# Designing a minibinder against LolA

The target is the outer membrane lipoprotein carrier protein LolA from a Bacteroidales bacterium.

Target sequence: MMKRLFTLMLLLAAALPLAAQKDAASLKALVDSNRVSFKYTLSAKDMPQISTTGTVILDGPCYHLSTKGAEIWCDGTTKWTVDTEAKEVYIESSEGTREFMVDPTAHLDRVDGLKVSEKQVSGVYNEVTQGAAVAFKLTSIKSSPLTGGTREFFFDVSTLGDEWVITDLR

Starting binder sequence: LDEEKFEKYDEFFDEMKKVQRKYIELMLKKKKKKKEKKKKGEKEDDDDDDDEEDEKELKELKPKTDEYIGFYMLLYIQFRRLKQ

Backbone model:
Amino acid sequence: MMKRLFTLMLLLAAALPLAAQKDAASLKALVDSNRVSFKYTLSAKDMPQISTTGTVILDGPCYHLSTKGAEIWCDGTTKWTVDTEAKEVYIESSEGTREFMVDPTAHLDRVDGLKVSEKQVSGVYNEVTQGAAVAFKLTSIKSSPLTGGTREFFFDVSTLGDEWVITDLR
Amino acid sequence: LDEEKFEKYDEFFDEMKKVQRKYIELMLKKKKKKKEKKKKGEKEDDDDDDDEEDEKELKELKPKTDEYIGFYMLLYIQFRRLKQ
């Protein structure tokens, strides 16, 4: 009796996240198969004064994240991380994976309380290294066919003034 | 107000900056050695015991720096504004 009840509770626990699994899978399918844009808000859960808002465009391996003070560009081959306040750019080869900041579906196993609606996605991302939690909210979510174009996602460092520090890690 | 939390995040971002600086240091070292190998050809494949240790350390640092550069850098910029 107790073994049967414990087994049933384990099956129930697995079934309880089924709606969240379908939401996560549908969101990932949207992002993997389409050009997707959205606005986002991120905040440190236990110190919400540490927060930022911005926009993201994802188009297959390419992306552009833009906030006040920082941008991340990736044209599928090269990634530029831009701190406009410090006037620093870091240039890396793309490894083909997208970070949570650009793709909220990249680490869904680390997200608690995922809610997906027609207009909005929200949840809490749990950082692995330090155990920090970040609340996120995506709005103005739009999708269209993949373009395959890379020039939109290129950051031209040659246009930067001499005060900029460019660190090329390639 | 939340002096304990401010101290927590100050220490957190200091540690993340240390990780990023070490990653950048090793990546620049790797880039420099790759450039020197091209000038000399491919004759010095086996003299790089430091390269094996560096590659191991890079593999450990990479996931941490990906979280820092993409995720916490954006929040760090906002934290930096609060310190001012």
């Amino acid at each position: 009796m107790m073994k049967r009840l414990f087994t049933l509770m384990l099956l129930l626990a697995a079934a309880l996240p089924l709606a969240a699994q379908k939401d996560a899978a549908s969101l990932k399918a949207l992002v993997d198969s389409n050009r997707v844009s959205f606005k986002y808000t991120l905040s440190a859960k236990d110190m919400p004064q540490i927060s930022t808002t911005g926009t993201v465009i994802l188009d297959g391996p390419c992306y552009h994240l833009s906030t006040k003070g920082a941008e991340i560009w990736c044209d599928g081959t090269t990634k530029w991380t831009v701190d406009t306040e410090a006037k620093e750019v870091y240039i890396e080869s793309s490894e083909g994976t997208r970070e949570f900041m650009v793709d909220p579906t990249a680490h869904l196993d680390r997200v608690d309380g995922l809610k997906v609606s027609e207009k909005q996605v929200s949840g809490v991302y749990n950082e692995v290294t330090q155990g920090a939690a970040v609340a996120f909210k995506l709005t103005s979510i739009k999708s269209s066919p993949l373009t395959g174009g890379t020039r939109e996602f290129f950051f031209d460092v040659s246009t930067l003034g001499d005060e900029w520090v460019i660190t090329d890690l390639r | 107000l939340d002096e304990e939390k401010f101290e927590k995040y100050d220490e957190f971002f200091d540690e993340m900056k240390k990780v990023q600086r070490k990653y950048i240091e090793l990546m620049l070292k790797k880039k420099k050695k790759k450039k020197e190998k091209k000038k000399k050809g491919e004759k010095e494949d086996d003299d790089d015991d430091d390269d094996e240790e560096d590659e191991k350390e890079l593999k450990e640092l990479k996931p941490k720096t990906d979280e820092y550069i993409g995720f916490y850098m954006l929040l760090y910029i906002q934290f930096r504004r609060l310190k001012q």

Every structure and outcome described here comes from computational prediction rather than measurement.

## Design 1

Q: How does the starting binder, the initial reference, respond to E67Q and F71Q?

A: Its rank hardly changes. Binder position 67 gives up a salt bridge to target R110, but also stops holding a negative charge beside target E127. Binder Q71 loses the ring's contacts with target F100 and M101's neighbour in the site, V134, while gaining a hydrogen bond to Y125. Gains and losses may cancel, and neither mutation is kept.

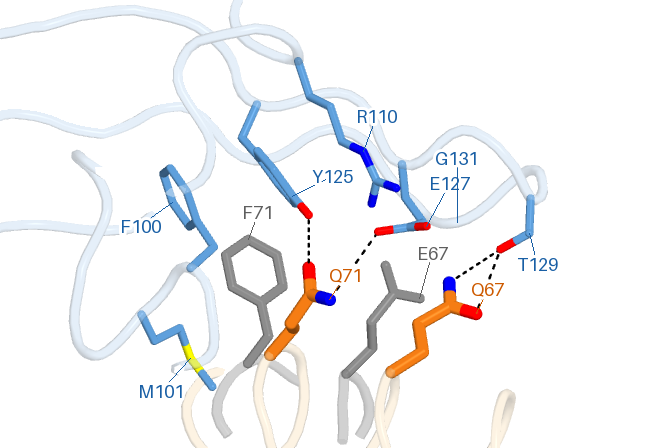
F71Q and E67Q, with old side chains in gray, new ones in orange and target residues, including F100, R110, Y125 and E127, in blue. Throughout, dashed lines are the polar contacts of just the one model drawn; the text follows the consensus of the predictions, so the two can differ.

## Design 2

Q: What comes of pairing E15F with F71I?

A: The design ranks better and becomes the reference. Binder position 15 only grazes target Q130 with either side chain. In the binder's loop, I71 keeps target F100, Y125 and V134 but leaves M101, while binder L74 gains target Y40. A compact hydrophobic residue may fit this aromatic patch more comfortably, although the two mutations' effects cannot be separated.

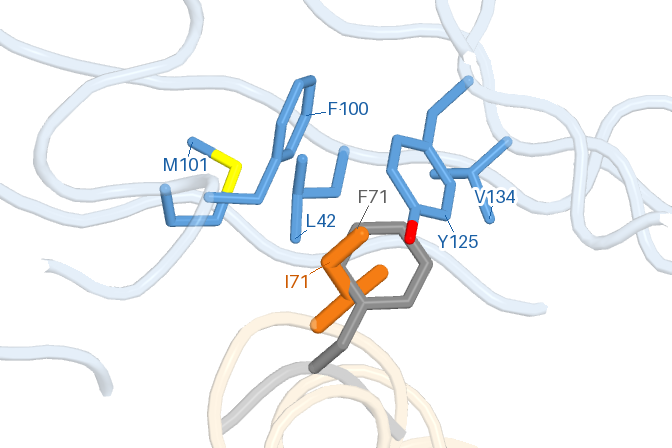
F71I among target L42, F100, M101, Y125 and V134.

## Design 3

Q: What if E11K accompanies the reversal I71F?

A: This pair ranks worse and is dropped. Binder position 11 has no lasting target contact in either form. The restored ring adds target L42 and M101, but binder L74 loses target Y40 and L42. The ring may therefore disturb its neighbours' packing, though the charge reversal at 11 could also contribute.

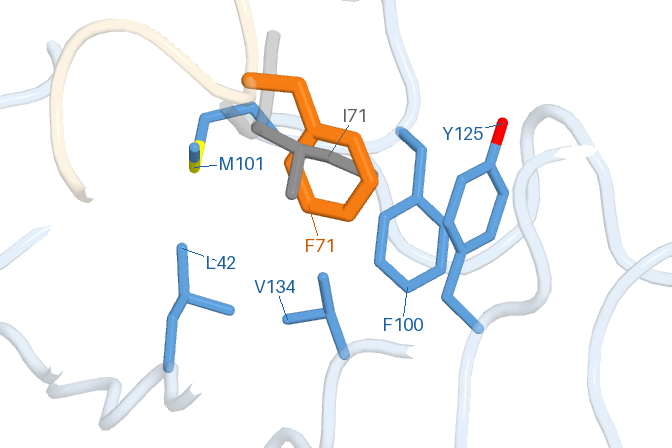
I71F with target L42, F100, M101, Y125 and V134.

## Design 4

Q: How does Q20R, in the binder's first helix, fare?

A: It ranks better, giving a new reference that carries E15F, Q20R and F71I. The glutamine has no steady partner, whereas the longer, positively charged arginine forms a salt bridge with target E92, the likely source of the gain. Elsewhere, a hydrogen bond appears between the backbones of binder G70 and target M101.

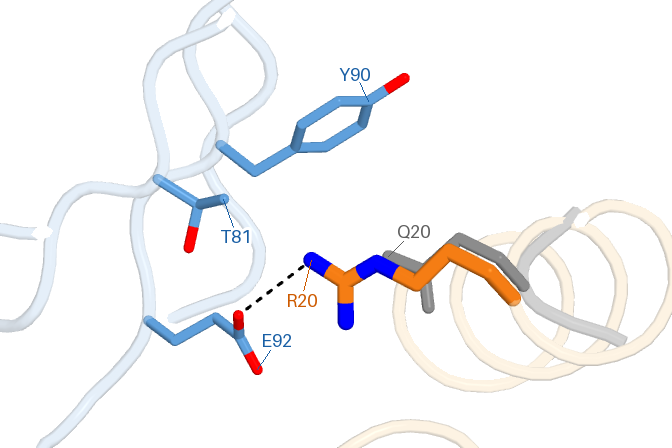
Q20R near target T81, Y90 and E92.

## Design 5

Q: What is the effect of G70F together with I77E?

A: The result ranks worse, so the reference stands. Binder F70 rests against target L65, I72, F100 and M101, but the glycine's backbone hydrogen bond is gone. Binder position 77 exchanges packing against target G69 and A70 for a negative charge near the acidic D83 and E85. Either change could plausibly hurt.

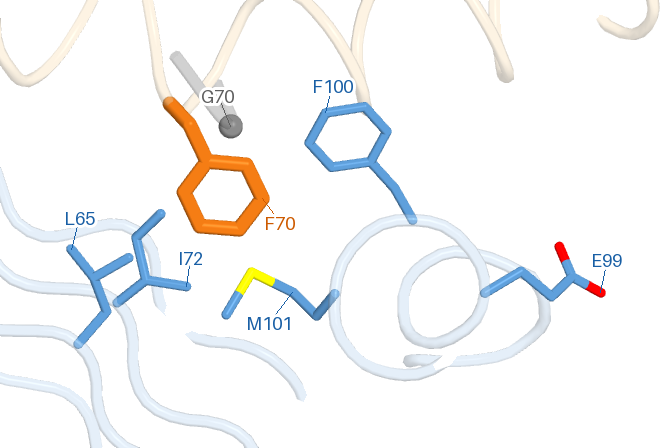
G70F beside target L65, I72, F100 and M101.

## Design 6

Q: Where does I24V, in the first helix, place the binder?

A: About level with the reference, and the mutation is not adopted. Valine touches target Y90 and L169 just as isoleucine does, which suggests that either branched hydrophobic side chain can cover this patch.

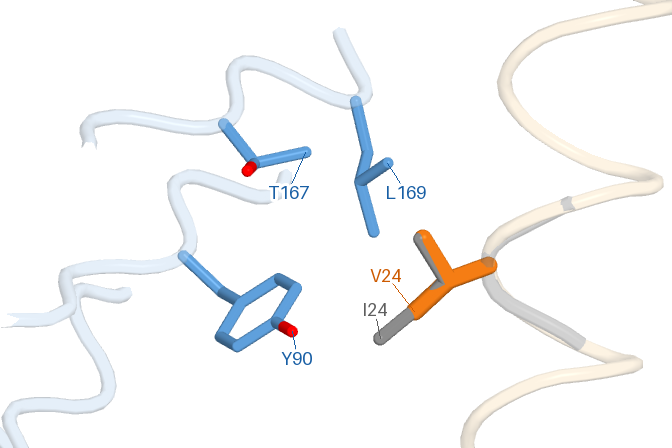
I24V with target Y90, T167 and L169.

## Design 7

Q: What does G70F do on its own?

A: It ranks worse, and glycine stays. The ring reaches target Y63, I72, F100 and M101, but the backbone hydrogen bond to M101 disappears. Binder I71 also loses target L42, and binder R20 loses its salt bridge. Glycine probably lets the end of the second helix approach the target in a way that a bulky ring prevents.

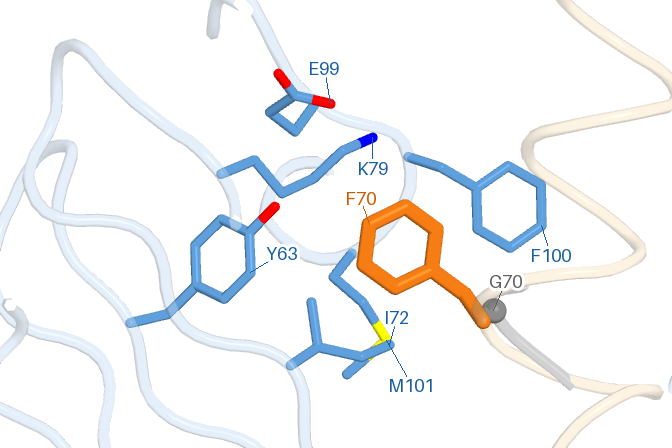
G70F among target Y63, I72, F100 and M101.

## Design 8

Q: How does the first-helix mutation F12L compare with the reference?

A: The two rank about the same, so F12 remains. Leucine keeps the contact with target Q130 and loses the one with A132. The ring's extra reach seems to count for little here.

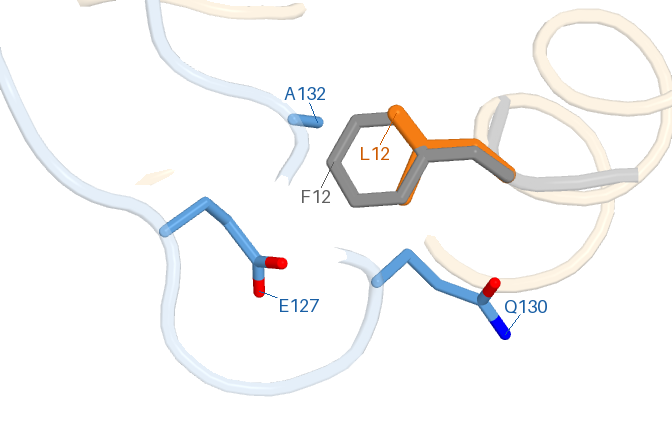
F12L near target E127, Q130 and A132.

## Design 9

Q: What happens when K64I is combined with G70F?

A: The combination ranks worse and is set aside. Binder K64 lies against target T129, whereas I64 finds no regular partner. Binder F70 meets target Y63, I72, E99 and M101, again without the backbone hydrogen bond. Since G70F lowers the rank by itself, the part played by K64I is unclear.

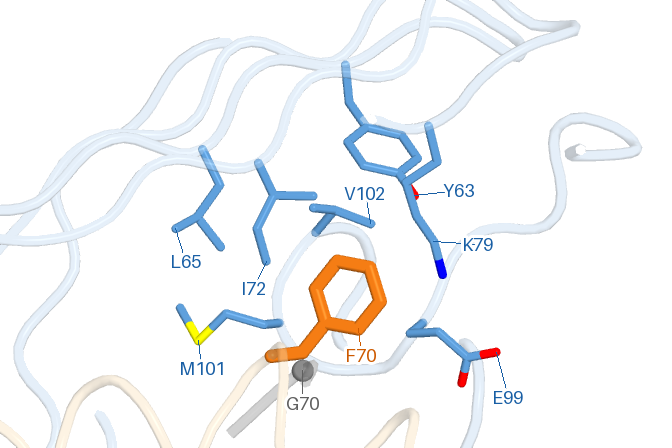
G70F with target Y63, I72, E99 and M101.

## Design 10

Q: What follows from F6M, near the binder's N-terminus?

A: The rank is essentially unchanged, and the reference is retained. Methionine takes over the ring's contact with target M47, so a flexible hydrophobic chain appears to serve as well as an aromatic one.

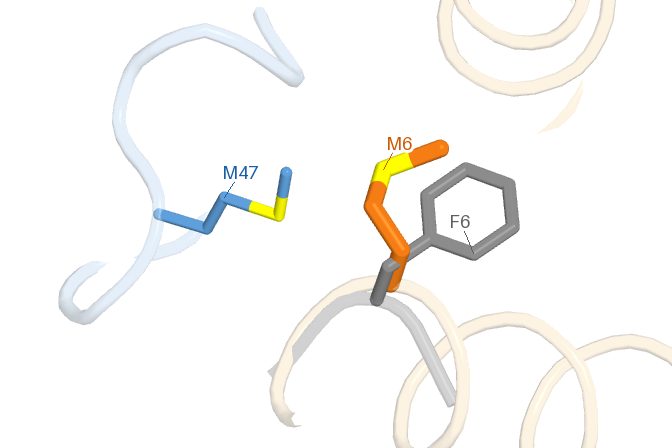
F6M next to target M47.

## Design 11

Q: How does L75W, in the third helix, turn out?

A: Tryptophan ranks worse and is not kept. Leucine nestles among target L42, S43, I50, S51 and V134. The larger side chain adds A44 and T52 and loses S51, while binder F13 parts from target I50 and binder R20 from target E92. Making room for it may shift the binder at the expense of contacts elsewhere.

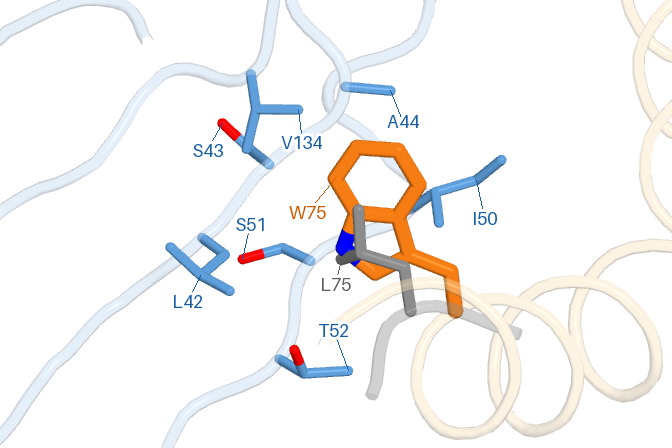
L75W among target L42, A44, I50, T52 and V134.

## Design 12

Q: What does F12R do to the ranking?

A: Very little, and the reference stays. Arginine lies along target Q130 and A132, as phenylalanine does, and adds a hydrogen bond from its backbone to Q130. Together with F12L, this suggests a position that tolerates quite different chemistry.

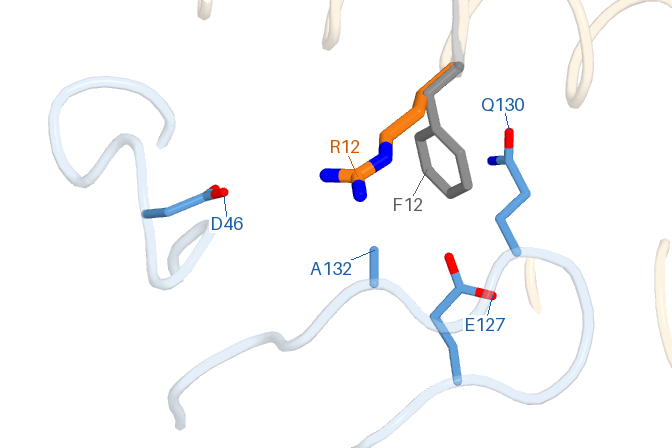
F12R with target D46, E127, Q130 and A132.

## Design 13

Q: How does the binder fare with F6I and L75Q?

A: It ranks far worse, and both mutations are discarded. Binder I6 still touches target M47, but Q75 retains only target I50, losing L42, S43, S51 and V134. Binder G70 also loses its backbone hydrogen bond. A polar amide in this largely hydrophobic site is the likelier cause, although F6I cannot be cleared.

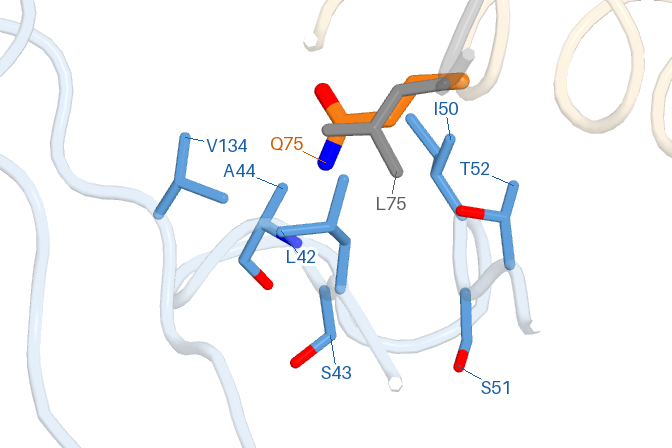
L75Q beside target L42, S43, I50, S51 and V134.

## Design 14

Q: What results from Y9H plus R20P?

A: This design ranks far worse than the reference, which is kept. Binder H9 holds on to target D46, M47 and I50 but not A44. Binder P20 forfeits the salt bridge to target E92, and proline, lacking a backbone NH, may also distort the first helix. That makes R20P the stronger suspect, though its effect is not isolated.

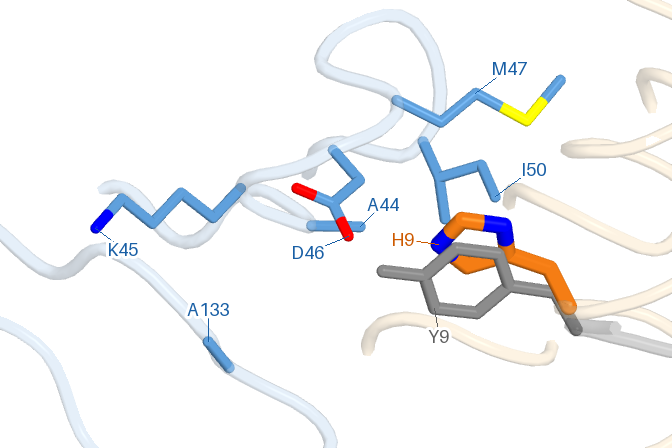
Y9H near target A44, D46, M47 and I50.

## Design 15

Q: Where does D66E, in the second helix, leave the design?

A: It ranks worse and is not carried forward. Both acids merely brush target T97 and E99, and only aspartate skims K79, so local contacts offer little explanation. The salt bridge from binder R20 to target E92 disappears, which may matter, but its link to the mutation is unclear.

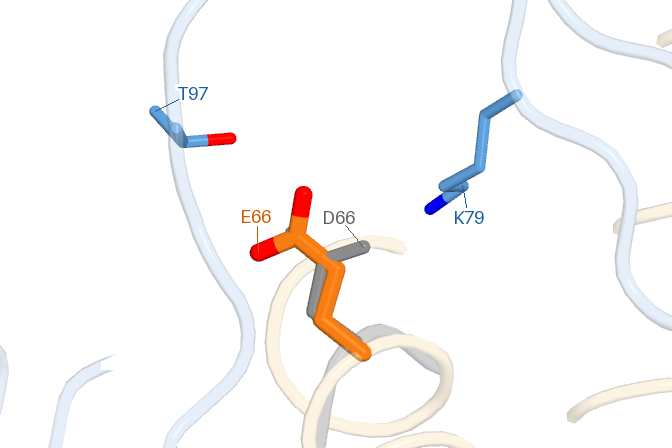
D66E with target K79 and T97.

## The final design and what the target wants

The best overall is design 4, which carries E15F, Q20R and F71I. It ranks far better than the starting binder, and its interface is predicted with confidence.

Final binder sequence: LDEEKFEKYDEFFDFMKKVRRKYIELMLKKKKKKKEKKKKGEKEDDDDDDDEEDEKELKELKPKTDEYIGIYMLLYIQFRRLKQ

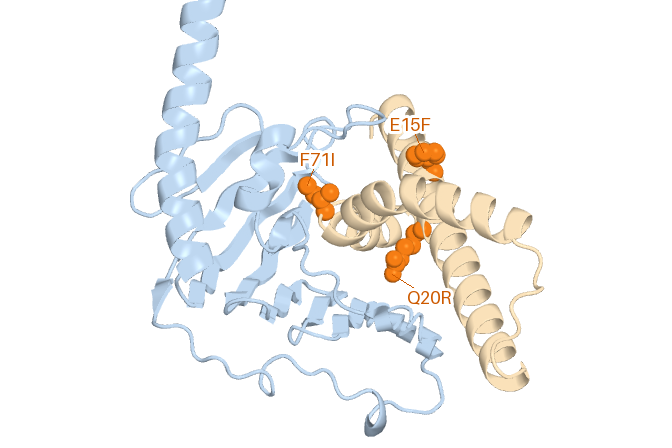
The whole final complex, with the target in pale blue, the binder in pale orange and side chains that differ from the start as orange spheres.

The predictions favor a hydrophobic centre built from moderately sized side chains. Binder L75 suits the site around target L42, I50 and V134. Isoleucine appears preferable at binder position 71, against target F100 and Y125, though that position never changes alone. Glycine at binder position 70 allows a backbone hydrogen bond to target M101. Binder Y72 and L74 extend this packing, but no design tests them.

Around that centre, the predictions favor complementary charge, most clearly arginine at binder position 20 facing target E92. Binder K8, K31, R80 and R81, also untested, form modelled salt bridges with acidic target residues. The first helix allows some latitude, accepting phenylalanine or methionine at 6, phenylalanine, leucine or arginine at 12, and isoleucine or valine at 24.

The predictions disfavor phenylalanine at binder position 70, tryptophan at 75 and glutamate in place of aspartate at 66. Paired mutations also caution against glutamine at 75, proline at 20 and an acid at 77 beside target D83 and E85. At the centre, a side chain that preserves its neighbours' contacts tends to rank better than a larger one that touches more of the target.